Student: The target is the bacterial addiction module toxin RelE: MSYKVITLSYFDKQAKRLVKKYPSLKQELISLIESLQNNPTQGVGIGNNCFKIRIAIASKGKGKRGGARIISHVHIDKEKVYLLSMYDKAEQENISDLQIKALLNLIH

The starting nanobody, numbered sequentially like the target, is: QVQLVETGGGLVQPGGSLRLSCTASGFISSLFPSTWYRQAPGKQRELVAVINYSGTRINYTDSVRGRFTISRDNTKNMVYLQMNSLKPEDTAVYYCNVQGRESWGQGTQVTVSS

This is the structural model for those sequences.
């Protein structure tokens, strides 16, 4: 059984900026996309079938705690994982419930 | 925004070969696995082959295994399908797809007939 990993345009814009700033994130994203196909519920649950996934930024030397965050949404019935947002923990402490709900509305 | 362009289709005799190409625009979307599908007239679209970004995980539907080869060139953002030993049942419109998006291009027609 394999989940399809899908991104929103909002995620793509954030991810592009962060990968250009921190090139090590490219391989982290590739690895995550592949692992989510078989393990879709990674990270810490934050409600609404959403998860917060921690990604290390190797050039910062702080491991996963000081790296980036990816917010995912798992749609079990359709076997899909949506990547909603990606942010640097140093630039943004957390994501609000209002922001998550706004992103979920873009999925249908 | 991701745009998918398939090229390389045509008319060939049984036993012949064709090479299909797919280009995809999009920095993040190109990191996702790429897939070739095909749809024959009156049939549902079926998976043909899949390849991950690094090229280390490849799979084929049974009817094409040993005859078709999927590959990619990440420096050009190109994905290829080499089709050898073509049979009439391979006749279809062939589509490429990037798994991170649920959109389809126009496809490229492959016709195998004597």
């Amino acid at each position: 059984m394999s989940y399809k990993v899908i991104t929103l345009s909002y995620f793509d814009k954030q991810a592009k900026r962060l990968v250009k700033k921190y090139p090590s994130l490219k391989q982290e994203l590739i690895s995550l996309i592949e692992s989510l196909q078989n393990n879709p519920t990674q990270g810490v649950g934050i409600g609404n079938n959403c998860f917060k996934i921690r990604i290390a930024i190797a050039s910062k030397g702080k491991g996963k705690r000081g790296g980036a965050r990816i917010i995912s949404h798992v749609h079990i019935d359709k076997e899909k994982v949506y990547l909603l947002s990606m942010y640097d923990k140093a630039e943004q402490e957390n994501i609000s419930d209002l922001q998550i709900k706004a992103l979920l509305n873009l999925i249908h | 925004q991701v745009q998918l362009v398939e090229t390389g289709g045509g008319l060939v005799q049984p036993g012949g070969s064709l090479r299909l190409s797919c280009t995809a625009s999009g920095f993040i979307s190109s990191l996702f696995p790429s897939t070739w599908y095909r749809q024959a007239p009156g049939k549902q679209r079926e998976l043909v082959a899949v390849i991950n970004y690094s090229g280390t995980r490849i799979n084929y539907t049974d009817s094409v295994r040993g005859r078709f080869t999927i590959s990619r060139d990440n420096t050009k953002n190109m994905v290829y399908l080499q089709m050898n030993s073509l049979k009439p049942e391979d006749t279809a419109v062939y589509y490429c797809n990037v798994q991170g998006r649920e959109s389809w291009g126009q496809g490229t027609q492959v016709t195998v007939s004597s």

Tutor: All structures here are computed, and each effect comes from comparing predictions, not measurements.

Student: What happens when the binder's phenylalanine 27, in CDR1, goes to aspartate?

Tutor: That is predicted to be deleterious. Phe27 lies against the target's helical Lys16 and Val19, whereas the aspartate variant has no reliable pose. A short, charged group probably cannot replace the ring's nonpolar surface.

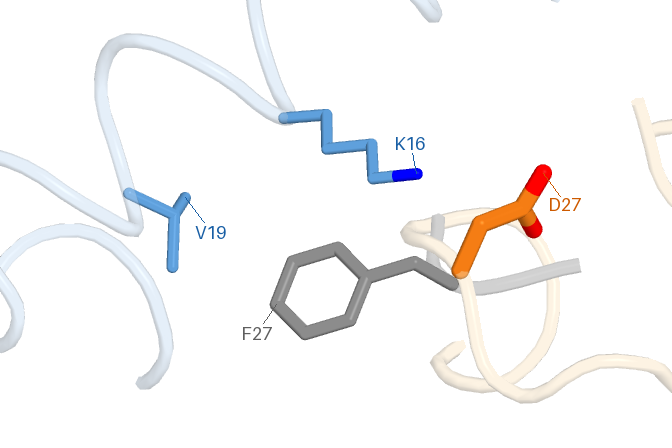
Phenylalanine 27 to aspartate beside target Lys16 and Val19, with the old side chain gray, the new one orange and target residues blue. The close-ups each come from a single predicted structure, whose polar contacts are dashed; a bond that most other predictions lack is treated as absent in the text.

Student: And arginine 57 to threonine, in CDR2?

Tutor: It is predicted to be neutral, so the starting design remains the template. Arg57 only grazes the target's Asn38, and threonine makes no lasting contact. The binder's Arg101 also loses its hydrogen bond to the backbone of target Thr7, at no evident cost.

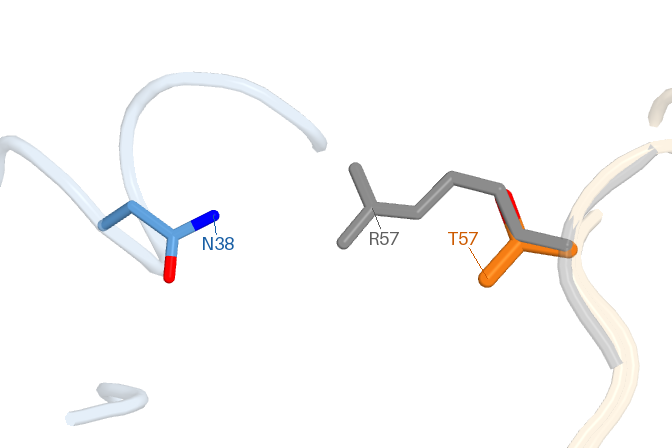
Arginine 57 to threonine, with target Asn38.

Student: What about phenylalanine 27 to asparagine?

Tutor: This gives a poorer predicted binder, again without a dependable pose. Asparagine is uncharged, so the trouble with both replacements seems to be losing a large hydrophobic group against target Lys16 and Val19.

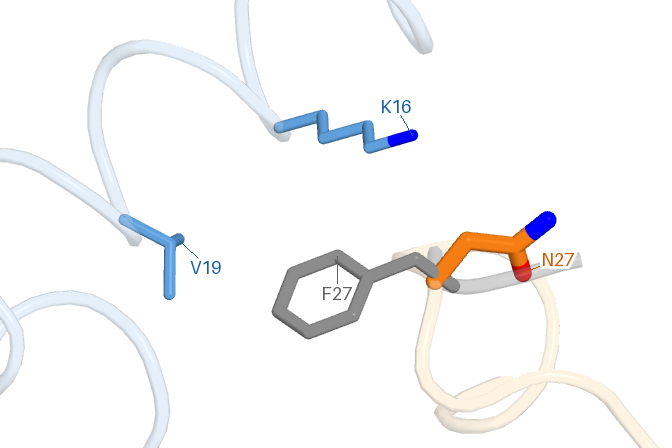
Phenylalanine 27 to asparagine, with target Lys16 and Val19.

Student: How does tyrosine 53 to asparagine, in CDR2, fare?

Tutor: It is expected to hurt. Tyr53 hydrogen-bonds to the target's Lys26 and rests on its Ile30, while asparagine merely brushes Ile30 and Glu34. In the binder, Ser30 picks up a bond to target Lys26 and Leu31 reaches target Ile33, but Ile28 leaves target Ala15. These shifts apparently cannot make up for the ring.

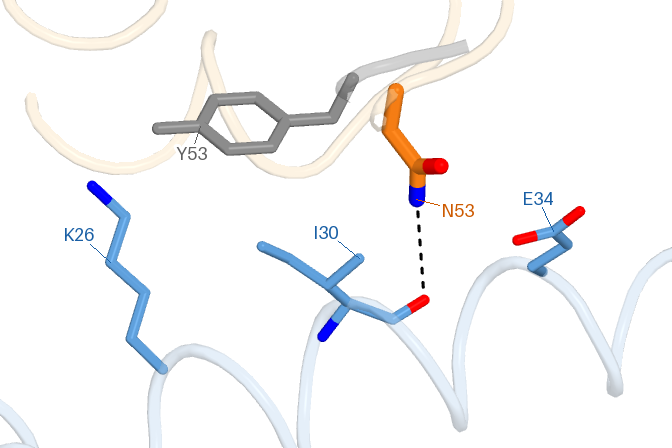
Tyrosine 53 to asparagine, with target Lys26, Ile30 and Glu34.

Student: What does phenylalanine 32 to isoleucine do in CDR1?

Tutor: It is a predicted gain, and becomes the template. Both side chains contact the target's Val5 and Thr7, on a strand, and Ile33, on a helix. The smaller one may let the loop settle better, since binder Ile28 now reaches target Phe11. The gain comes although binder Leu31 leaves target Lys26, and binder Gly100 and Arg101 lose their hydrogen bonds to the target's Thr7 backbone.

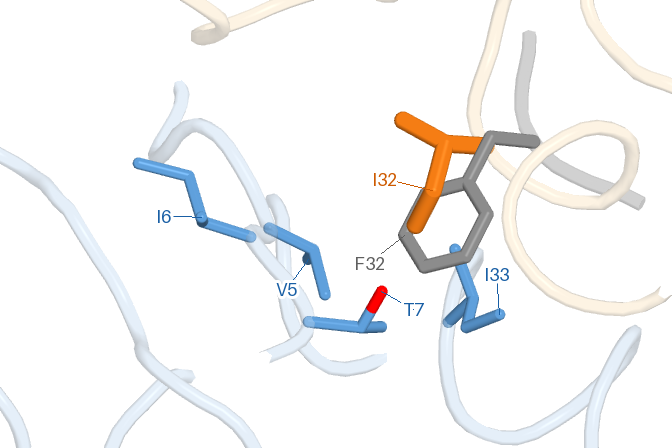
Phenylalanine 32 to isoleucine, with target Val5, Ile6, Thr7 and Ile33.

Student: What of glutamine 99 to aspartate, in CDR3?

Tutor: The replacement is predicted to be deleterious. Both residues lie against the target's Lys4, so the contacts leave the loss unexplained. Aspartate might seem a natural partner for lysine, but no salt bridge appears.

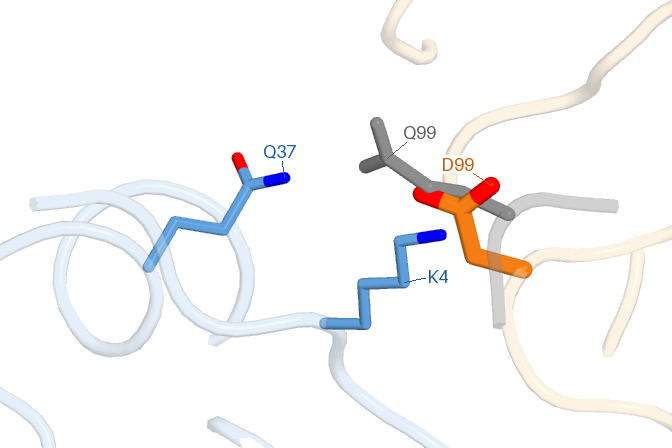
Glutamine 99 to aspartate, with target Lys4 and Gln37.

Student: And arginine 57 to lysine?

Tutor: Predicted binding is essentially unchanged, and the template keeps arginine. In this template Arg57 forms a salt bridge with the target's Glu34, while lysine only skims its Asn38. That bridge therefore seems to contribute little.

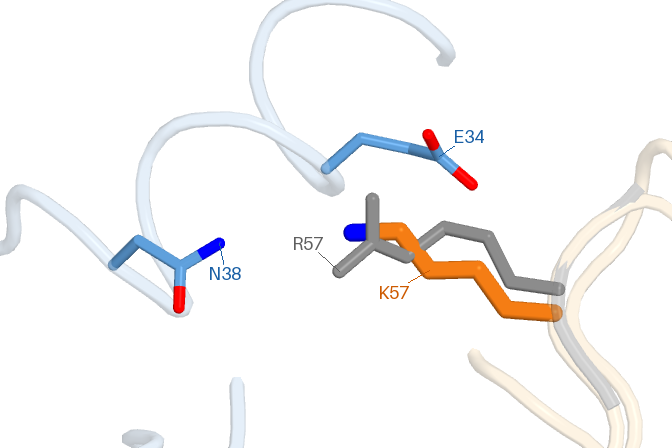
Arginine 57 to lysine, with target Glu34 and Asn38.

Student: What comes of isoleucine 28 to valine, in CDR1?

Tutor: A predicted loss. Ile28 nestles against the target's Phe11, Asp12, Ala15 and Lys16. Valine keeps Phe11 and Asp12 and adds Thr7, but gives up Ala15 and Lys16, while binder Phe27 gains contact with target Lys26. One carbon smaller, valine probably covers this stretch of helix less well.

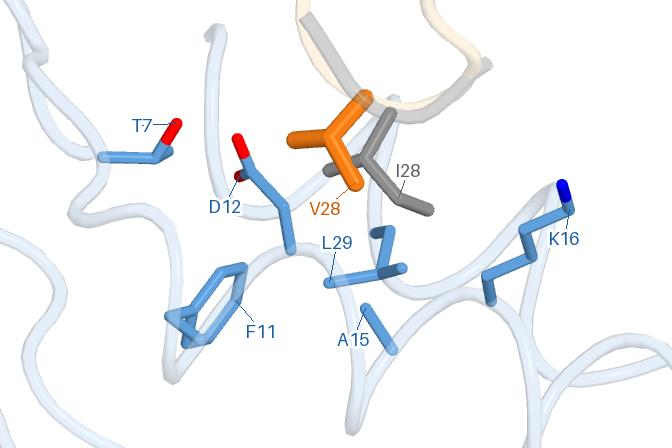
Isoleucine 28 to valine, with target Thr7, Phe11, Asp12, Ala15, Lys16 and Leu29.

Student: Suppose isoleucine 32 to leucine comes together with arginine 57 to glutamine?

Tutor: The pair makes a better predicted binder, and both enter the template. Leucine keeps the contacts with target Val5, Thr7 and Ile33. Glutamine trades the salt bridge with target Glu34 for a light touch on Gln37 and Asn38. Leucine's different branching might fit better, but neither replacement can be credited alone.

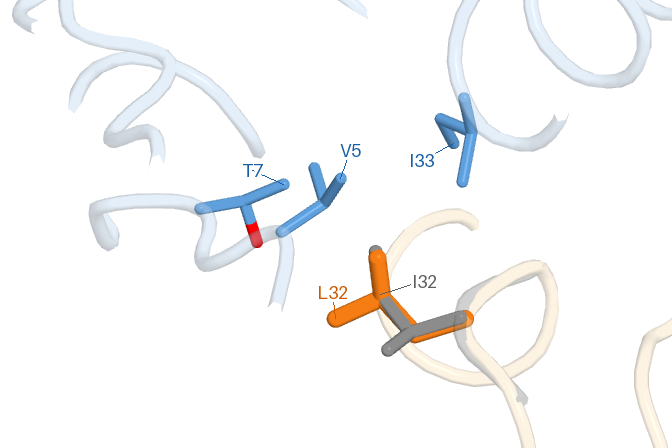
Isoleucine 32 to leucine, with target Val5, Thr7 and Ile33.

Student: Then what about leucine 32 to arginine?

Tutor: That is expected to hurt. Arginine lies along the target's Ile6 and Thr7, abandoning Val5 and Ile33, though binder Phe27 gains contact with target Lys26. A long, charged side chain probably suits this largely nonpolar spot poorly.

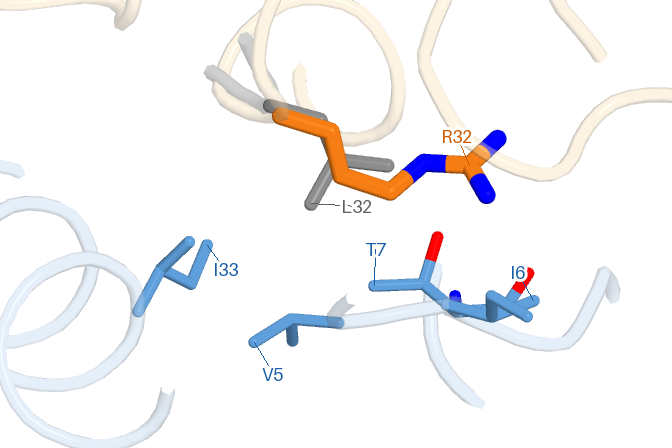
Leucine 32 to arginine, with target Val5, Ile6, Thr7 and Ile33.

Student: How about phenylalanine 27 to methionine with proline 33 to glutamine, both in CDR1?

Tutor: Together they give a poorer predicted binder. Methionine retains target Lys16 and Val19 and adds Lys20. Glutamine hydrogen-bonds to target Gln37, which proline only grazed, and binder Gln99 bonds to the backbone of target Val5. The added contacts do not explain the loss. Perhaps swapping a ring and a rigid proline for flexible side chains loosens the loop, but either replacement could be responsible.

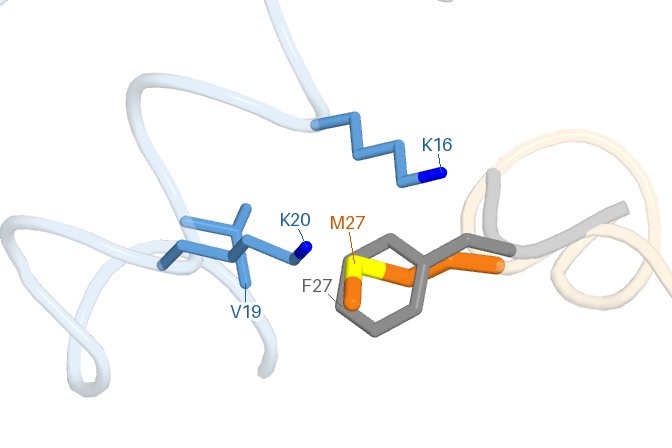
Phenylalanine 27 to methionine, with target Lys16, Val19 and Lys20.

Student: What is the effect of tyrosine 53 to aspartate?

Tutor: It is a large predicted loss. The template's tyrosine rests on target Ile30, and with aspartate no trustworthy pose emerges. Like asparagine, it probably fails to cover that hydrophobic residue, and its charge may also be repelled by the target's nearby Glu34.

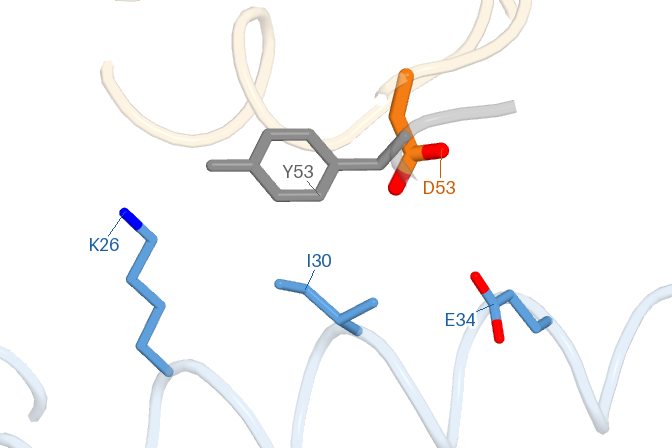
Tyrosine 53 to aspartate, with target Lys26, Ile30 and Glu34.

Student: What about serine 34 to threonine in CDR1, with arginine 101 to asparagine and glutamate 102 to asparagine in CDR3?

Tutor: The combination is predicted to be beneficial, and all three join the template. None of these positions holds a steady contact with the target, before or after. Hydrogen bonds appear elsewhere, from binder Ser29 to target Asp12, binder Gln57 to target Gln37, and binder Gln99 to the target's Val5 backbone. That suggests an indirect effect on loop placement, though the replacements' separate roles are unknown.

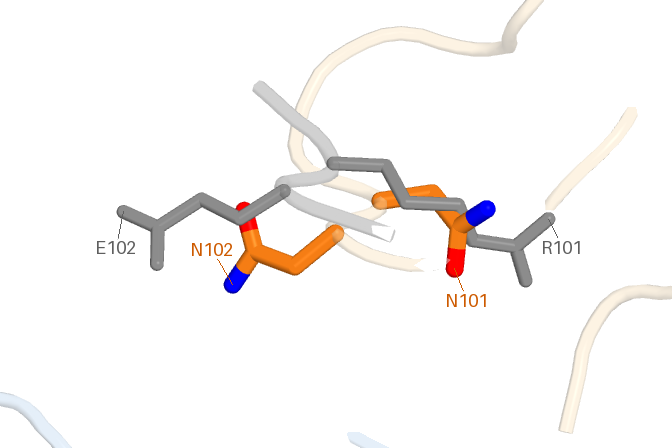
Arginine 101 to asparagine and glutamate 102 to asparagine, with no target residue close enough to draw.

Student: And serine 29 to glycine with proline 33 to glycine, in CDR1?

Tutor: These are expected to hurt badly. Ser29's hydrogen bond to target Asp12 disappears, as does Pro33's faint contact with target Gln37. Binder Ile28 slips from the target's Phe11, Lys16 and Leu29 toward Thr7, while binder Phe27 and Leu31 pick up target Ala15 and Lys26, respectively. The glycines may make the loop too flexible, although neither can be singled out.

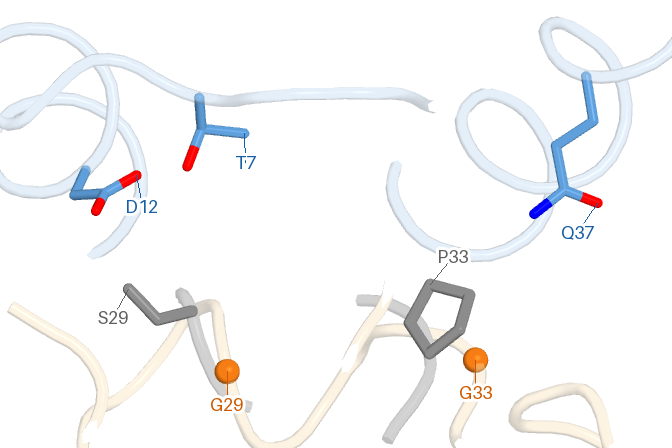
Serine 29 to glycine and proline 33 to glycine, with target Thr7, Asp12 and Gln37.

Student: Where does asparagine 101 to phenylalanine lead?

Tutor: To a much poorer predicted binder. Neither residue steadily contacts the target, yet binder Ser29 and Gln57 lose their hydrogen bonds to target Asp12 and Gln37. The bulky ring may disturb the loops indirectly, but the contacts do not show how.

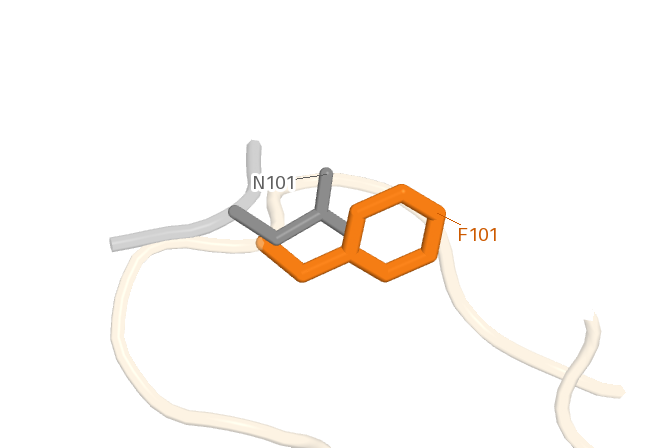
Asparagine 101 to phenylalanine, with no target residue close enough to draw.

Student: What happens with isoleucine 28 to aspartate, serine 29 to isoleucine and proline 33 to valine?

Tutor: The set is predicted to be strongly deleterious, leaving no credible pose. In the template, Ile28 sits against target Phe11, Asp12, Ala15, Lys16 and Leu29, Ser29 bonds to target Asp12, and Pro33 brushes target Gln37. Aspartate would put charge into a mostly hydrophobic site, isoleucine cannot make serine's bond, and valine lacks proline's backbone restraint. Any of these could contribute.

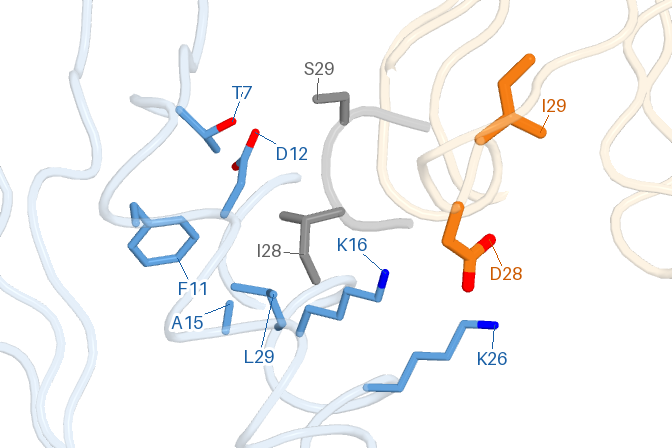
Isoleucine 28 to aspartate and serine 29 to isoleucine, laid onto the template's pose, with target Thr7, Phe11, Asp12, Ala15, Lys16, Lys26 and Leu29.

Student: Which design comes out best overall?

Tutor: The template carrying Leu32, Thr34, Gln57, Asn101 and Asn102. It is a far better predicted binder than the start, with a confidently modelled interface.

Its sequence is: QVQLVETGGGLVQPGGSLRLSCTASGFISSLLPTTWYRQAPGKQRELVAVINYSGTQINYTDSVRGRFTISRDNTKNMVYLQMNSLKPEDTAVYYCNVQGNNSWGQGTQVTVSS

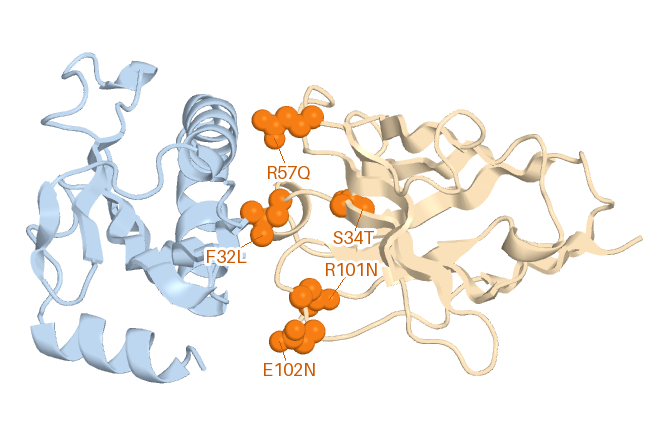
The whole final complex, with the target pale blue, the binder pale orange and side chains that differ from the start as orange spheres.

Student: So what does this target want from a binder?

Tutor: The predictions favor a hydrophobic CDR1. That means phenylalanine at 27 against target Lys16 and Val19, isoleucine at 28 against the patch around target Phe11 and Ala15, and a branched aliphatic residue at 32 against target Val5, Thr7 and Ile33. Binder Leu31, never varied, covers target Leu29 and Ile30, and CDR2 does best with tyrosine at 53, also on Ile30.

Around this core, the favored design uses uncharged hydrogen-bonding groups: binder Ser29 to target Asp12, binder Asn52 and Ser54 to target Glu34, binder Gln57 to target Gln37, and binder Gln99 to the target's Val5 backbone. Position 57 tolerates several side chains and seems not to need a charge.

The predictions disfavor small polar residues at 27 or 53, valine at 28, arginine at 32, aspartate at 99 and phenylalanine at 101. They also lean toward keeping Ser29 and Pro33, though those change only alongside other replacements.